The target was a universal stress protein from Loigolactobacillus, possibly only one domain of it: MVEKVQEYQTILVGIDGSEQAKKAFEKAVETAERNKAKLIIAYVVENQAYTTADFASTGVEIAVTDVADQKRMLQGYLEKAKKVGIKEVQTVLAFGSPRQLMSRQLPKQYHIDLIIVGQSGLNAVERFMMGSVSAAITRDAPCDVLIVRSK
The starting minibinder was: MEILRVSDIPADDDEELYLFLRLPDGRLAAAFDVNTGEVRPYPDFDVSVLSLERDEDGRIVSAEFAVRPRR

The two are predicted to dock like this:
Amino acid sequence: MVEKVQEYQTILVGIDGSEQAKKAFEKAVETAERNKAKLIIAYVVENQAYTTADFASTGVEIAVTDVADQKRMLQGYLEKAKKVGIKEVQTVLAFGSPRQLMSRQLPKQYHIDLIIVGQSGLNAVERFMMGSVSAAITRDAPCDVLIVRSK
Amino acid sequence: MEILRVSDIPADDDEELYLFLRLPDGRLAAAFDVNTGEVRPYPDFDVSVLSLERDEDGRIVSAEFAVRPRR
Repeated sequence: MVEKVQEYQTILVGIDGSEQAKKAFEKAVETAERNKAKLIIAYVVENQAYTTADFASTGVEIAVTDVADQKRMLQGYLEKAKKVGIKEVQTVLAFGSPRQLMSRQLPKQYHIDLIIVGQSGLNAVERFMMGSVSAAITRDAPCDVLIVRSK
Repeated sequence: MEILRVSDIPADDDEELYLFLRLPDGRLAAAFDVNTGEVRPYPDFDVSVLSLERDEDGRIVSAEFAVRPRR
């Protein structure tokens, strides 16, 4: 019996421009390739406390600049994943709470069965420890979570 | 008793890799250190590693776990 169990058919990876997120992306591509899985590459723009005045005077310029940079970053990751040979890959630029989007909205929308996120090893002296955002995603997600932590 | 199988694991010595495994009903069962093979069961469960498959470099590429409710 050939048991080619694709336990992970759709993988969500969160990126934010950090080195930890870059490492998480590399693991996500490797995992997607091995599982022949679809890869969803998400950048979550956290809604900071913009007031109406701040938004009107500076937020438009910031939002335009941030979106262009985030879109360029996502396009670069998309191209990297395609170059490795990932056949089904797409990007998502989402706005809101990283915890809610990564653990609930995106997994429901895309039927995610594995979430991959990076985190810094700072303040993590004990094995299996997670930062508060990573712990919340792991607790709230409807599926397995792979944490990629720098040493 | 539930059997959890994970295949095509992306082991790598450059990072710490912790895989948090859920039962089909959504409960968290265990945290698995992909590089070392160590498993830490969540409090309501006993977890045994049934098998670890390794590649030519000794890196874990798949694992199978038995998960039982703790009495």
Every structure and every verdict on binding below was computed from predicted complexes, and nothing was measured at the bench.

The first mutant was S7M, on the binder's first strand. S7 sat near the target's V5 and N35 without making much of either. Predicted affinity came out about level with the starting design, so S7 stayed. M7 lay against the target's E7, but the binder's D33 lost both its salt bridge with R127 and its packing on F128. A larger, greasier side chain gained some contact here, and the losses elsewhere may have offset it.

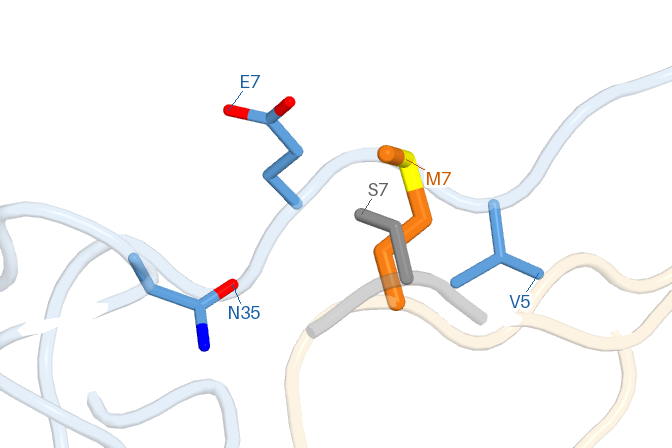
S7M with the target's V5, E7 and N35; the old side chain is gray, the new one orange and the target's residues blue. Dashes in these pictures mark polar contacts in a single prediction; the description keeps to bonds found in a majority of the models.

D14V came next, in the loop before the binder's second strand. D14 was only marginally in reach of the target's K151. The mutant was predicted to bind far worse, and D14 was kept. The model gave no pose for V14 that could be trusted, so there were no new contacts to read. Swapping a charged side chain for a greasy one in a loop with little to pack against may have been unfavorable.

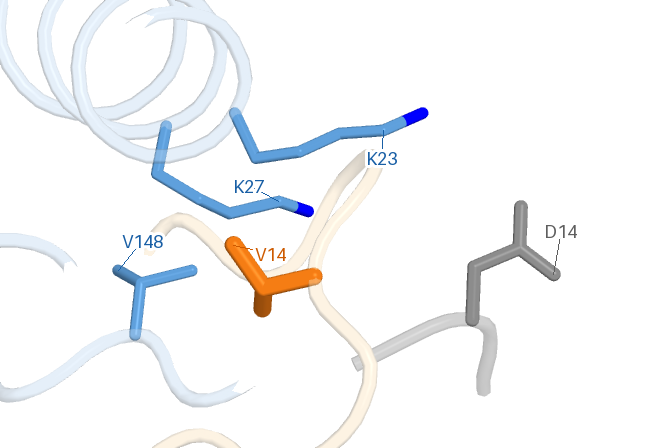
D14V laid onto the earlier design's pose, with the target's K23, K27 and V148.

In the L28M mutant, the replacement fell in a loop where L28 rested against the target's T138. By the model, it was much less likely to bind than the current lead, and L28 stayed. No reliable placement emerged for M28. Leucine and methionine are both greasy and similar in size, so the contacts don't explain so large a drop.

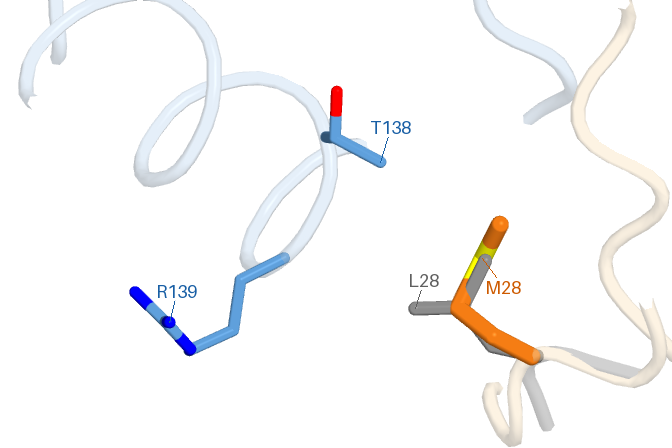
L28M laid onto the earlier design's pose, with the target's T138 and R139.

F20Y changed the middle of the binder's second strand. F20 packed on the target's M130, T138 and I147, while its backbone paired with V145. This mutant was predicted to bind better, and it became the current lead, so Y20 was carried forward. Y20 kept all of those contacts, and its side chain added an H-bond to the backbone of the target's F128. P10 also picked up packing on T31. The likely reason is that tyrosine kept the aromatic ring and brought a hydroxyl that found a polar partner.

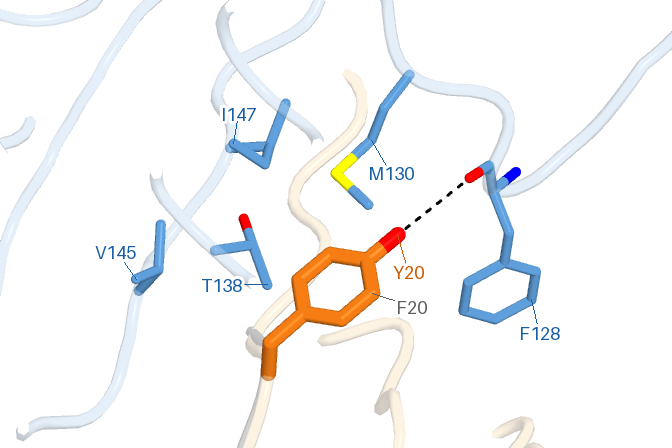
F20Y with the target's F128, M130, T138, V145 and I147.

T36I was a loop replacement. T36 made an H-bond to the target's R127. The change was computed to be strongly unfavorable, and T36 stayed. The model did not settle on a dependable pose for the mutant. Isoleucine cannot make a side-chain H-bond, so losing that link to R127 may have contributed.

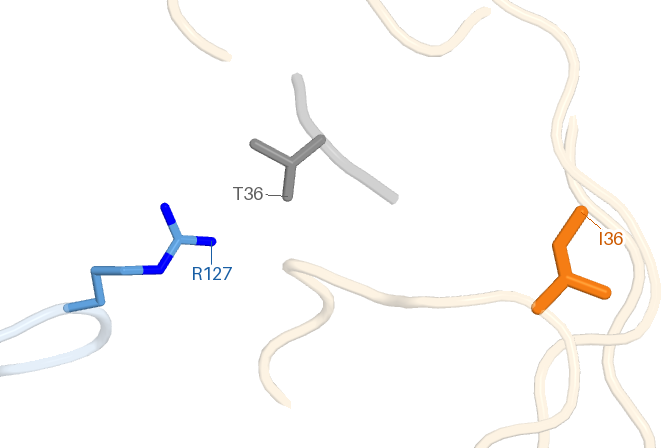
T36I laid onto the earlier design's pose, with the target's R127.

The E16D mutant shortened an acid at the start of the second strand. E16 paired backbone to backbone with the target's R149, formed a salt bridge with the same residue, and packed on R149 and K151. Predicted affinity fell sharply, and E16 was kept. With no trustworthy pose for D16, there was nothing to show which of these contacts, if any, had failed. The charge was unchanged, so the cause stayed open.

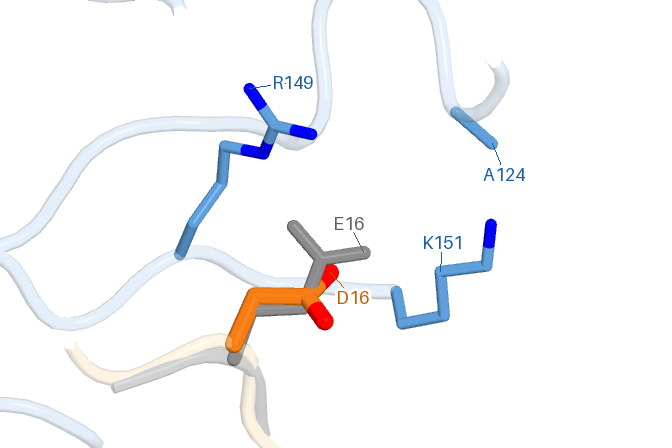
E16D laid onto the earlier design's pose, with the target's A124, R149 and K151.

E15Q was tried one position earlier, at the end of the loop. E15 packed on the target's K23 and V148. The mutant was far less likely to bind, according to the model, so E15 remained. Again the prediction offered no pose worth interpreting. Glutamine gave up a negative charge near K23 without adding bulk, which may be part of the story.

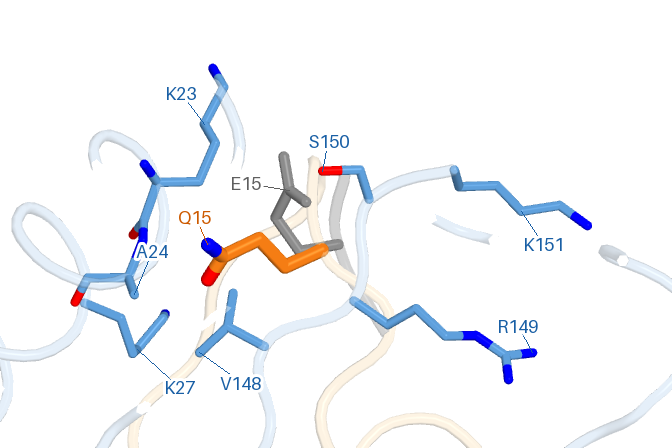
E15Q laid onto the earlier design's pose, with the target's K23, A24, K27, V148, R149, S150 and K151.

E38R reversed a charge on the binder's fourth strand. E38 held a salt bridge with the target's R127 and packed on F128. The replacement was computed to be unfavorable, though not drastically so, and E38 stayed. R38 now sat close to R127 with the same positive charge, and repulsion is the natural inference. Further away, P10 lost its backbone H-bond to K27 and its packing on R34, and L28 came off T138.

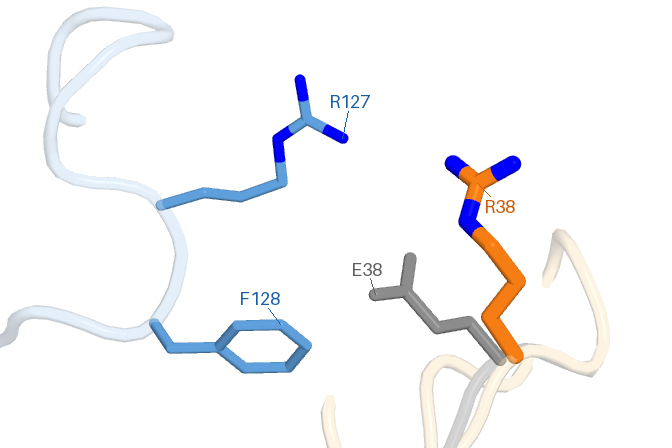
E38R with the target's R127 and F128.

D8G removed a side chain from the loop after the first strand. D8 packed on the target's R34, and its backbone made an H-bond to N35. This mutant was predicted to bind better than the current lead and took its place, so G8 joined Y20. The backbone H-bond to N35 survived, S7 gained one of its own to N35, and I9 now packed on L146, while P10 let go of T31. Giving up an acid beside an arginine would not normally look helpful. Perhaps the smaller residue let the loop settle closer, but the contacts only hint at that.

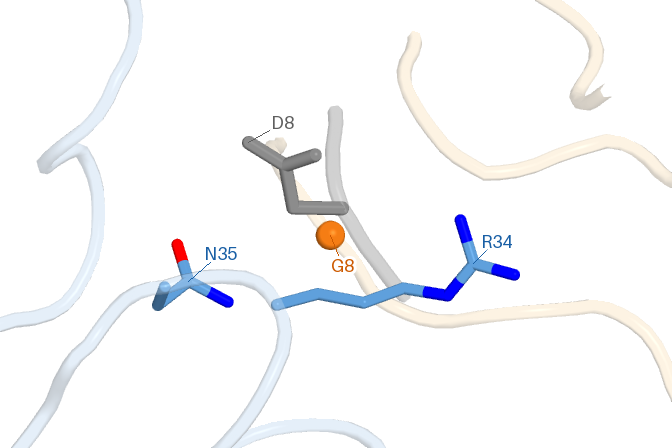
D8G with the target's R34 and N35.

D14Q returned to the loop position where valine had been tried. D14 still hardly reached the target's K151. Predicted affinity was about the same, and D14 was kept. Q14 had the same marginal contact with K151. Set beside D14V, this suggests the position tolerated a polar side chain better than a greasy one, although the two were tested on different leads.

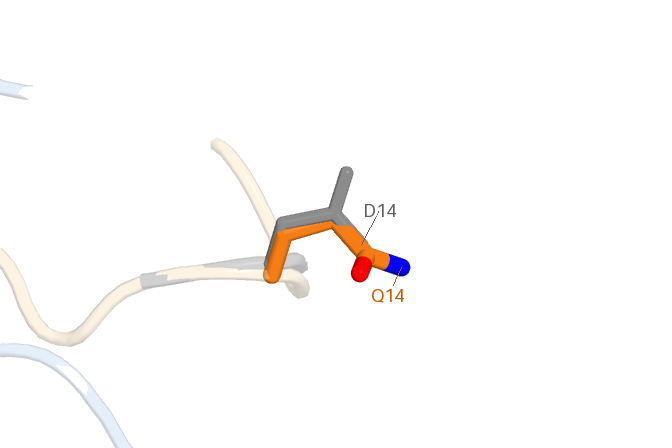
D14Q, with no target residue close enough to be drawn.

E38M put a neutral side chain where arginine had been tried. E38 still had its salt bridge with the target's R127 and its packing on F128. The mutant was predicted to bind about as well as the current lead, which did not change. M38 lost the salt bridge but lay against R127. Together with E38R, this suggests that a positive charge was the problem here, more than the absence of a negative one.

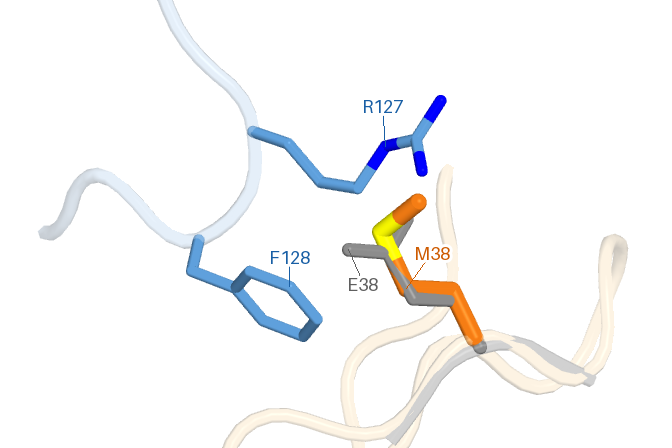
E38M with the target's R127 and F128.

D55V was made in a loop far along the binder's chain. D55 just grazed the target's R34. The model saw no real difference in binding, and D55 stayed. V55 had no lasting contact with the target. Around it, D12 packed on K27 and V61 packed on R34, while E15 lost a salt bridge with K23. A residue that contributed so little could probably be changed at little cost.

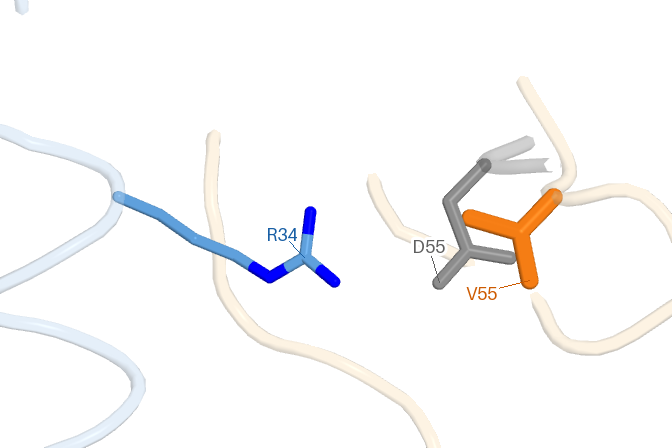
D55V with the target's R34.

D33L replaced an acid on the binder's third strand. D33 formed a salt bridge with the target's R127 and packed on F128. Predicted affinity fell a long way, and D33 was kept. L33 held no stable contact with the target, and Y18 moved off R127 and F128 onto R149. S7 lost its backbone H-bond to N35, while I3 gained packing on M1 and R5 gained a backbone pairing with K4. Leucine could not answer the charge on R127, which probably hurt.

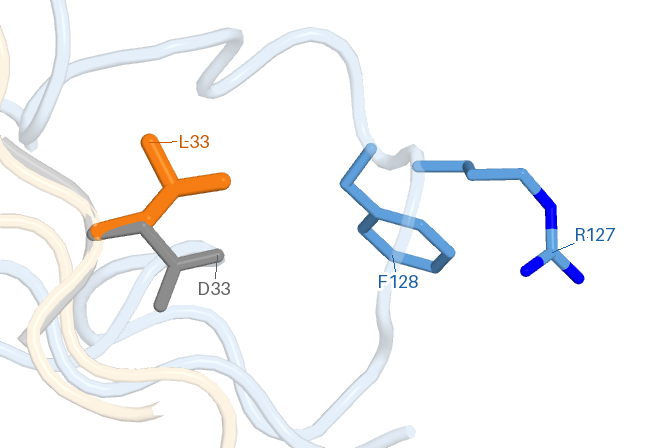
D33L with the target's R127 and F128.

D13Q was another loop replacement. D13 touched the target through its backbone, with an H-bond to K151. The mutant came out level with the current lead in predicted binding, and D13 stayed. Q13 made the same backbone H-bond, although E15 lost its salt bridge with K23. Because the contact ran through the backbone, the identity of the side chain probably mattered little.

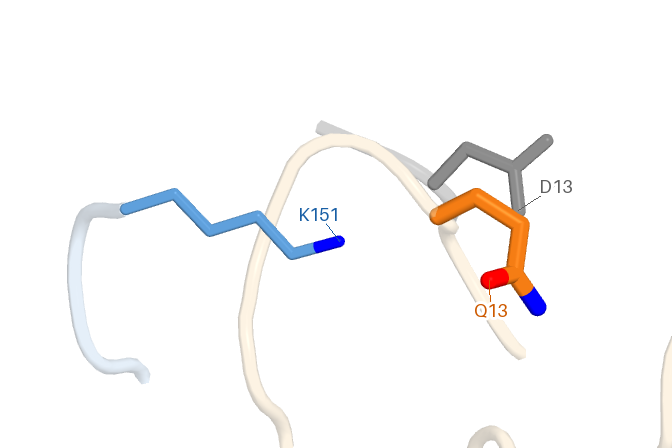
D13Q with the target's K151.

E16A trimmed the residue that had earlier been changed to aspartate. E16 had its backbone pairing and salt bridge with the target's R149, plus packing on R149 and K151. Predicted affinity was essentially unchanged, so E16 remained. A16 kept only the backbone pairing, and Y18 added packing on R149. The salt bridge therefore looked dispensable in the model, which means its loss cannot by itself account for the collapse of E16D. That result stayed unexplained.

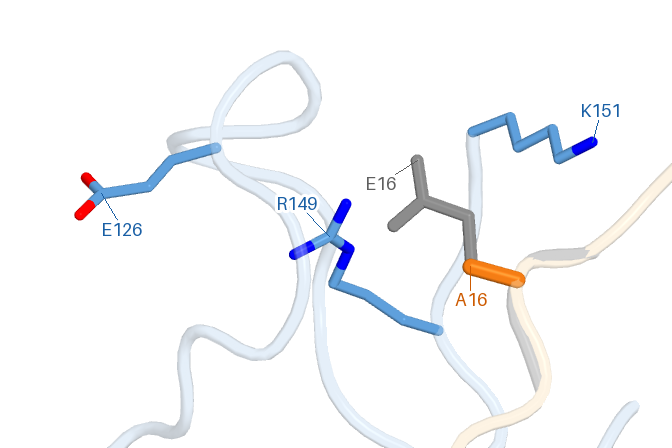
E16A with the target's E126, R149 and K151.

E15Y brought an aromatic residue to the position where glutamine had been tried. E15 packed on the target's K23 and V148 and formed a salt bridge with K23. The mutant was more likely to bind, by the model, and became the current lead, with Y15 added to Y20 and G8. Y15 spread over Q20, K23, V148, R149 and S150. Nearby, V6 gained packing on Y8, P10 exchanged a backbone H-bond to K27 for packing on it, and I9 gave up Y8 and L146 for a backbone H-bond to R34. The broad ring covering more of the target is the likeliest reason, and it is something glutamine could not offer.

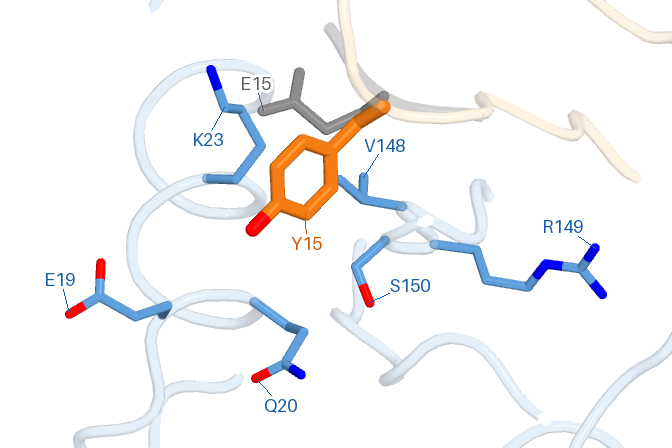
E15Y with the target's E19, Q20, K23, V148, R149 and S150.

D33G tested the third-strand acid again, this time by removing the side chain. D33 still had its salt bridge with the target's R127 and its packing on F128. The replacement was computed to be highly unfavorable, and D33 stayed. G33 had only a faint contact with F128. D13 gained a backbone H-bond to K151, but V6 came off Y8, and G8 and I9 lost their backbone H-bonds to N35 and R34. Like leucine, glycine offered no charge to R127, which fits both results.

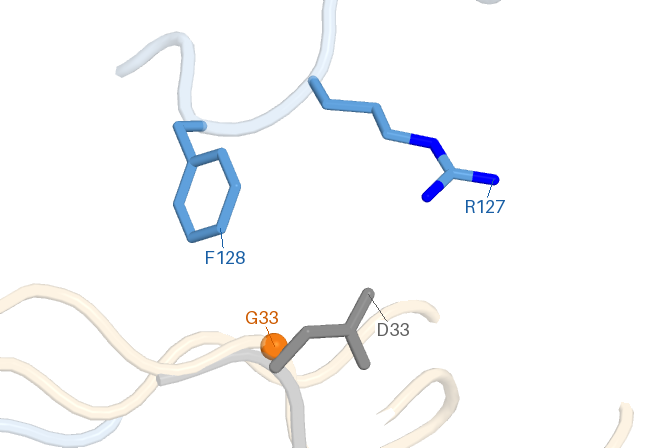
D33G with the target's R127 and F128.

Y18D exchanged an aromatic residue for an acid on the second strand. Y18 packed on the target's R127 and F128, its side chain made an H-bond to the backbone of F128, and its own backbone paired with I147. Predicted binding was about equal to that of the current lead, and Y18 was kept. D18 retained the backbone pairing and formed a salt bridge with R149, while Y20 lost its packing on M130. The new charge pair may have made up for the lost aromatic contact.

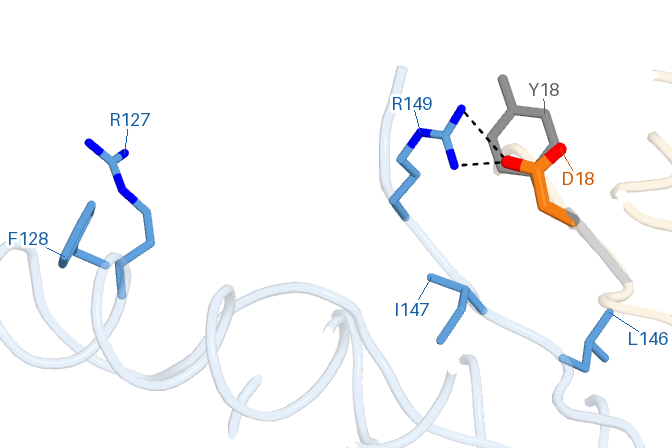
Y18D with the target's R127, F128, L146, I147 and R149.

The best design overall was therefore the one carrying D8G, E15Y and F20Y, and it was predicted to bind far better than the starting design: MEILRVSGIPADDDYELYLYLRLPDGRLAAAFDVNTGEVRPYPDFDVSVLSLERDEDGRIVSAEFAVRPRR

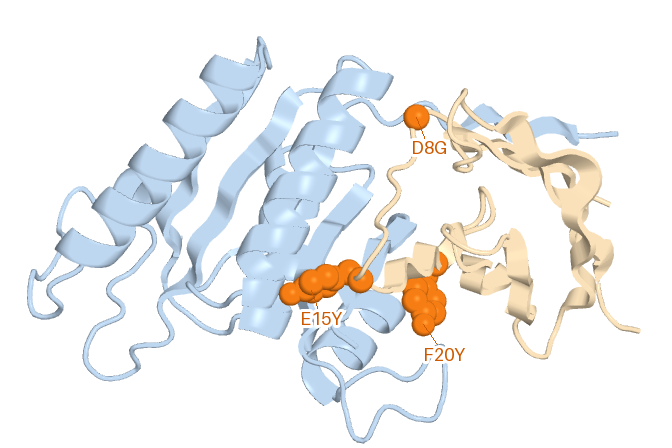
The whole final complex, with the target in pale blue, the binder in pale orange, and the side chains that differ from the start as orange spheres.

For this target, the predictions favored a binder whose second strand lined up along the target's edge strand, with the backbones of E16, Y18 and Y20 pairing with R149, I147 and V145. Position 20 called for an aromatic side chain with a hydroxyl, to fill the pocket by M130, T138 and I147 and also reach the backbone of F128. Position 15 favored a broad aromatic over K23, V148 and R149, and glutamine did badly there. Position 18 accepted either tyrosine or aspartate. R22 reached several backbone groups around T138 to C143, and D12 formed salt bridges with K23 and K27. Neither was varied, so keeping them is a sensible default, not a tested lesson.

Around the target's R127 and F128, the safest choice was an acid at 33, since both leucine and glycine were predicted to be much worse. Some doubt remains, because the S7M mutant lost the same D33 contacts at no clear cost. Position 38 could be acidic or neutral, but a positive charge facing R127 was best avoided. Threonine at 36 and leucine at 28 were worth leaving alone, though each was tested with only one replacement.

In the loops, glycine was favored at 8, where the backbone H-bond to N35 did the work. Positions 13 and 14 tolerated glutamine, but valine at 14 was a poor bet. Position 16 needs care: alanine was tolerated and aspartate was not, for reasons the contacts don't reveal.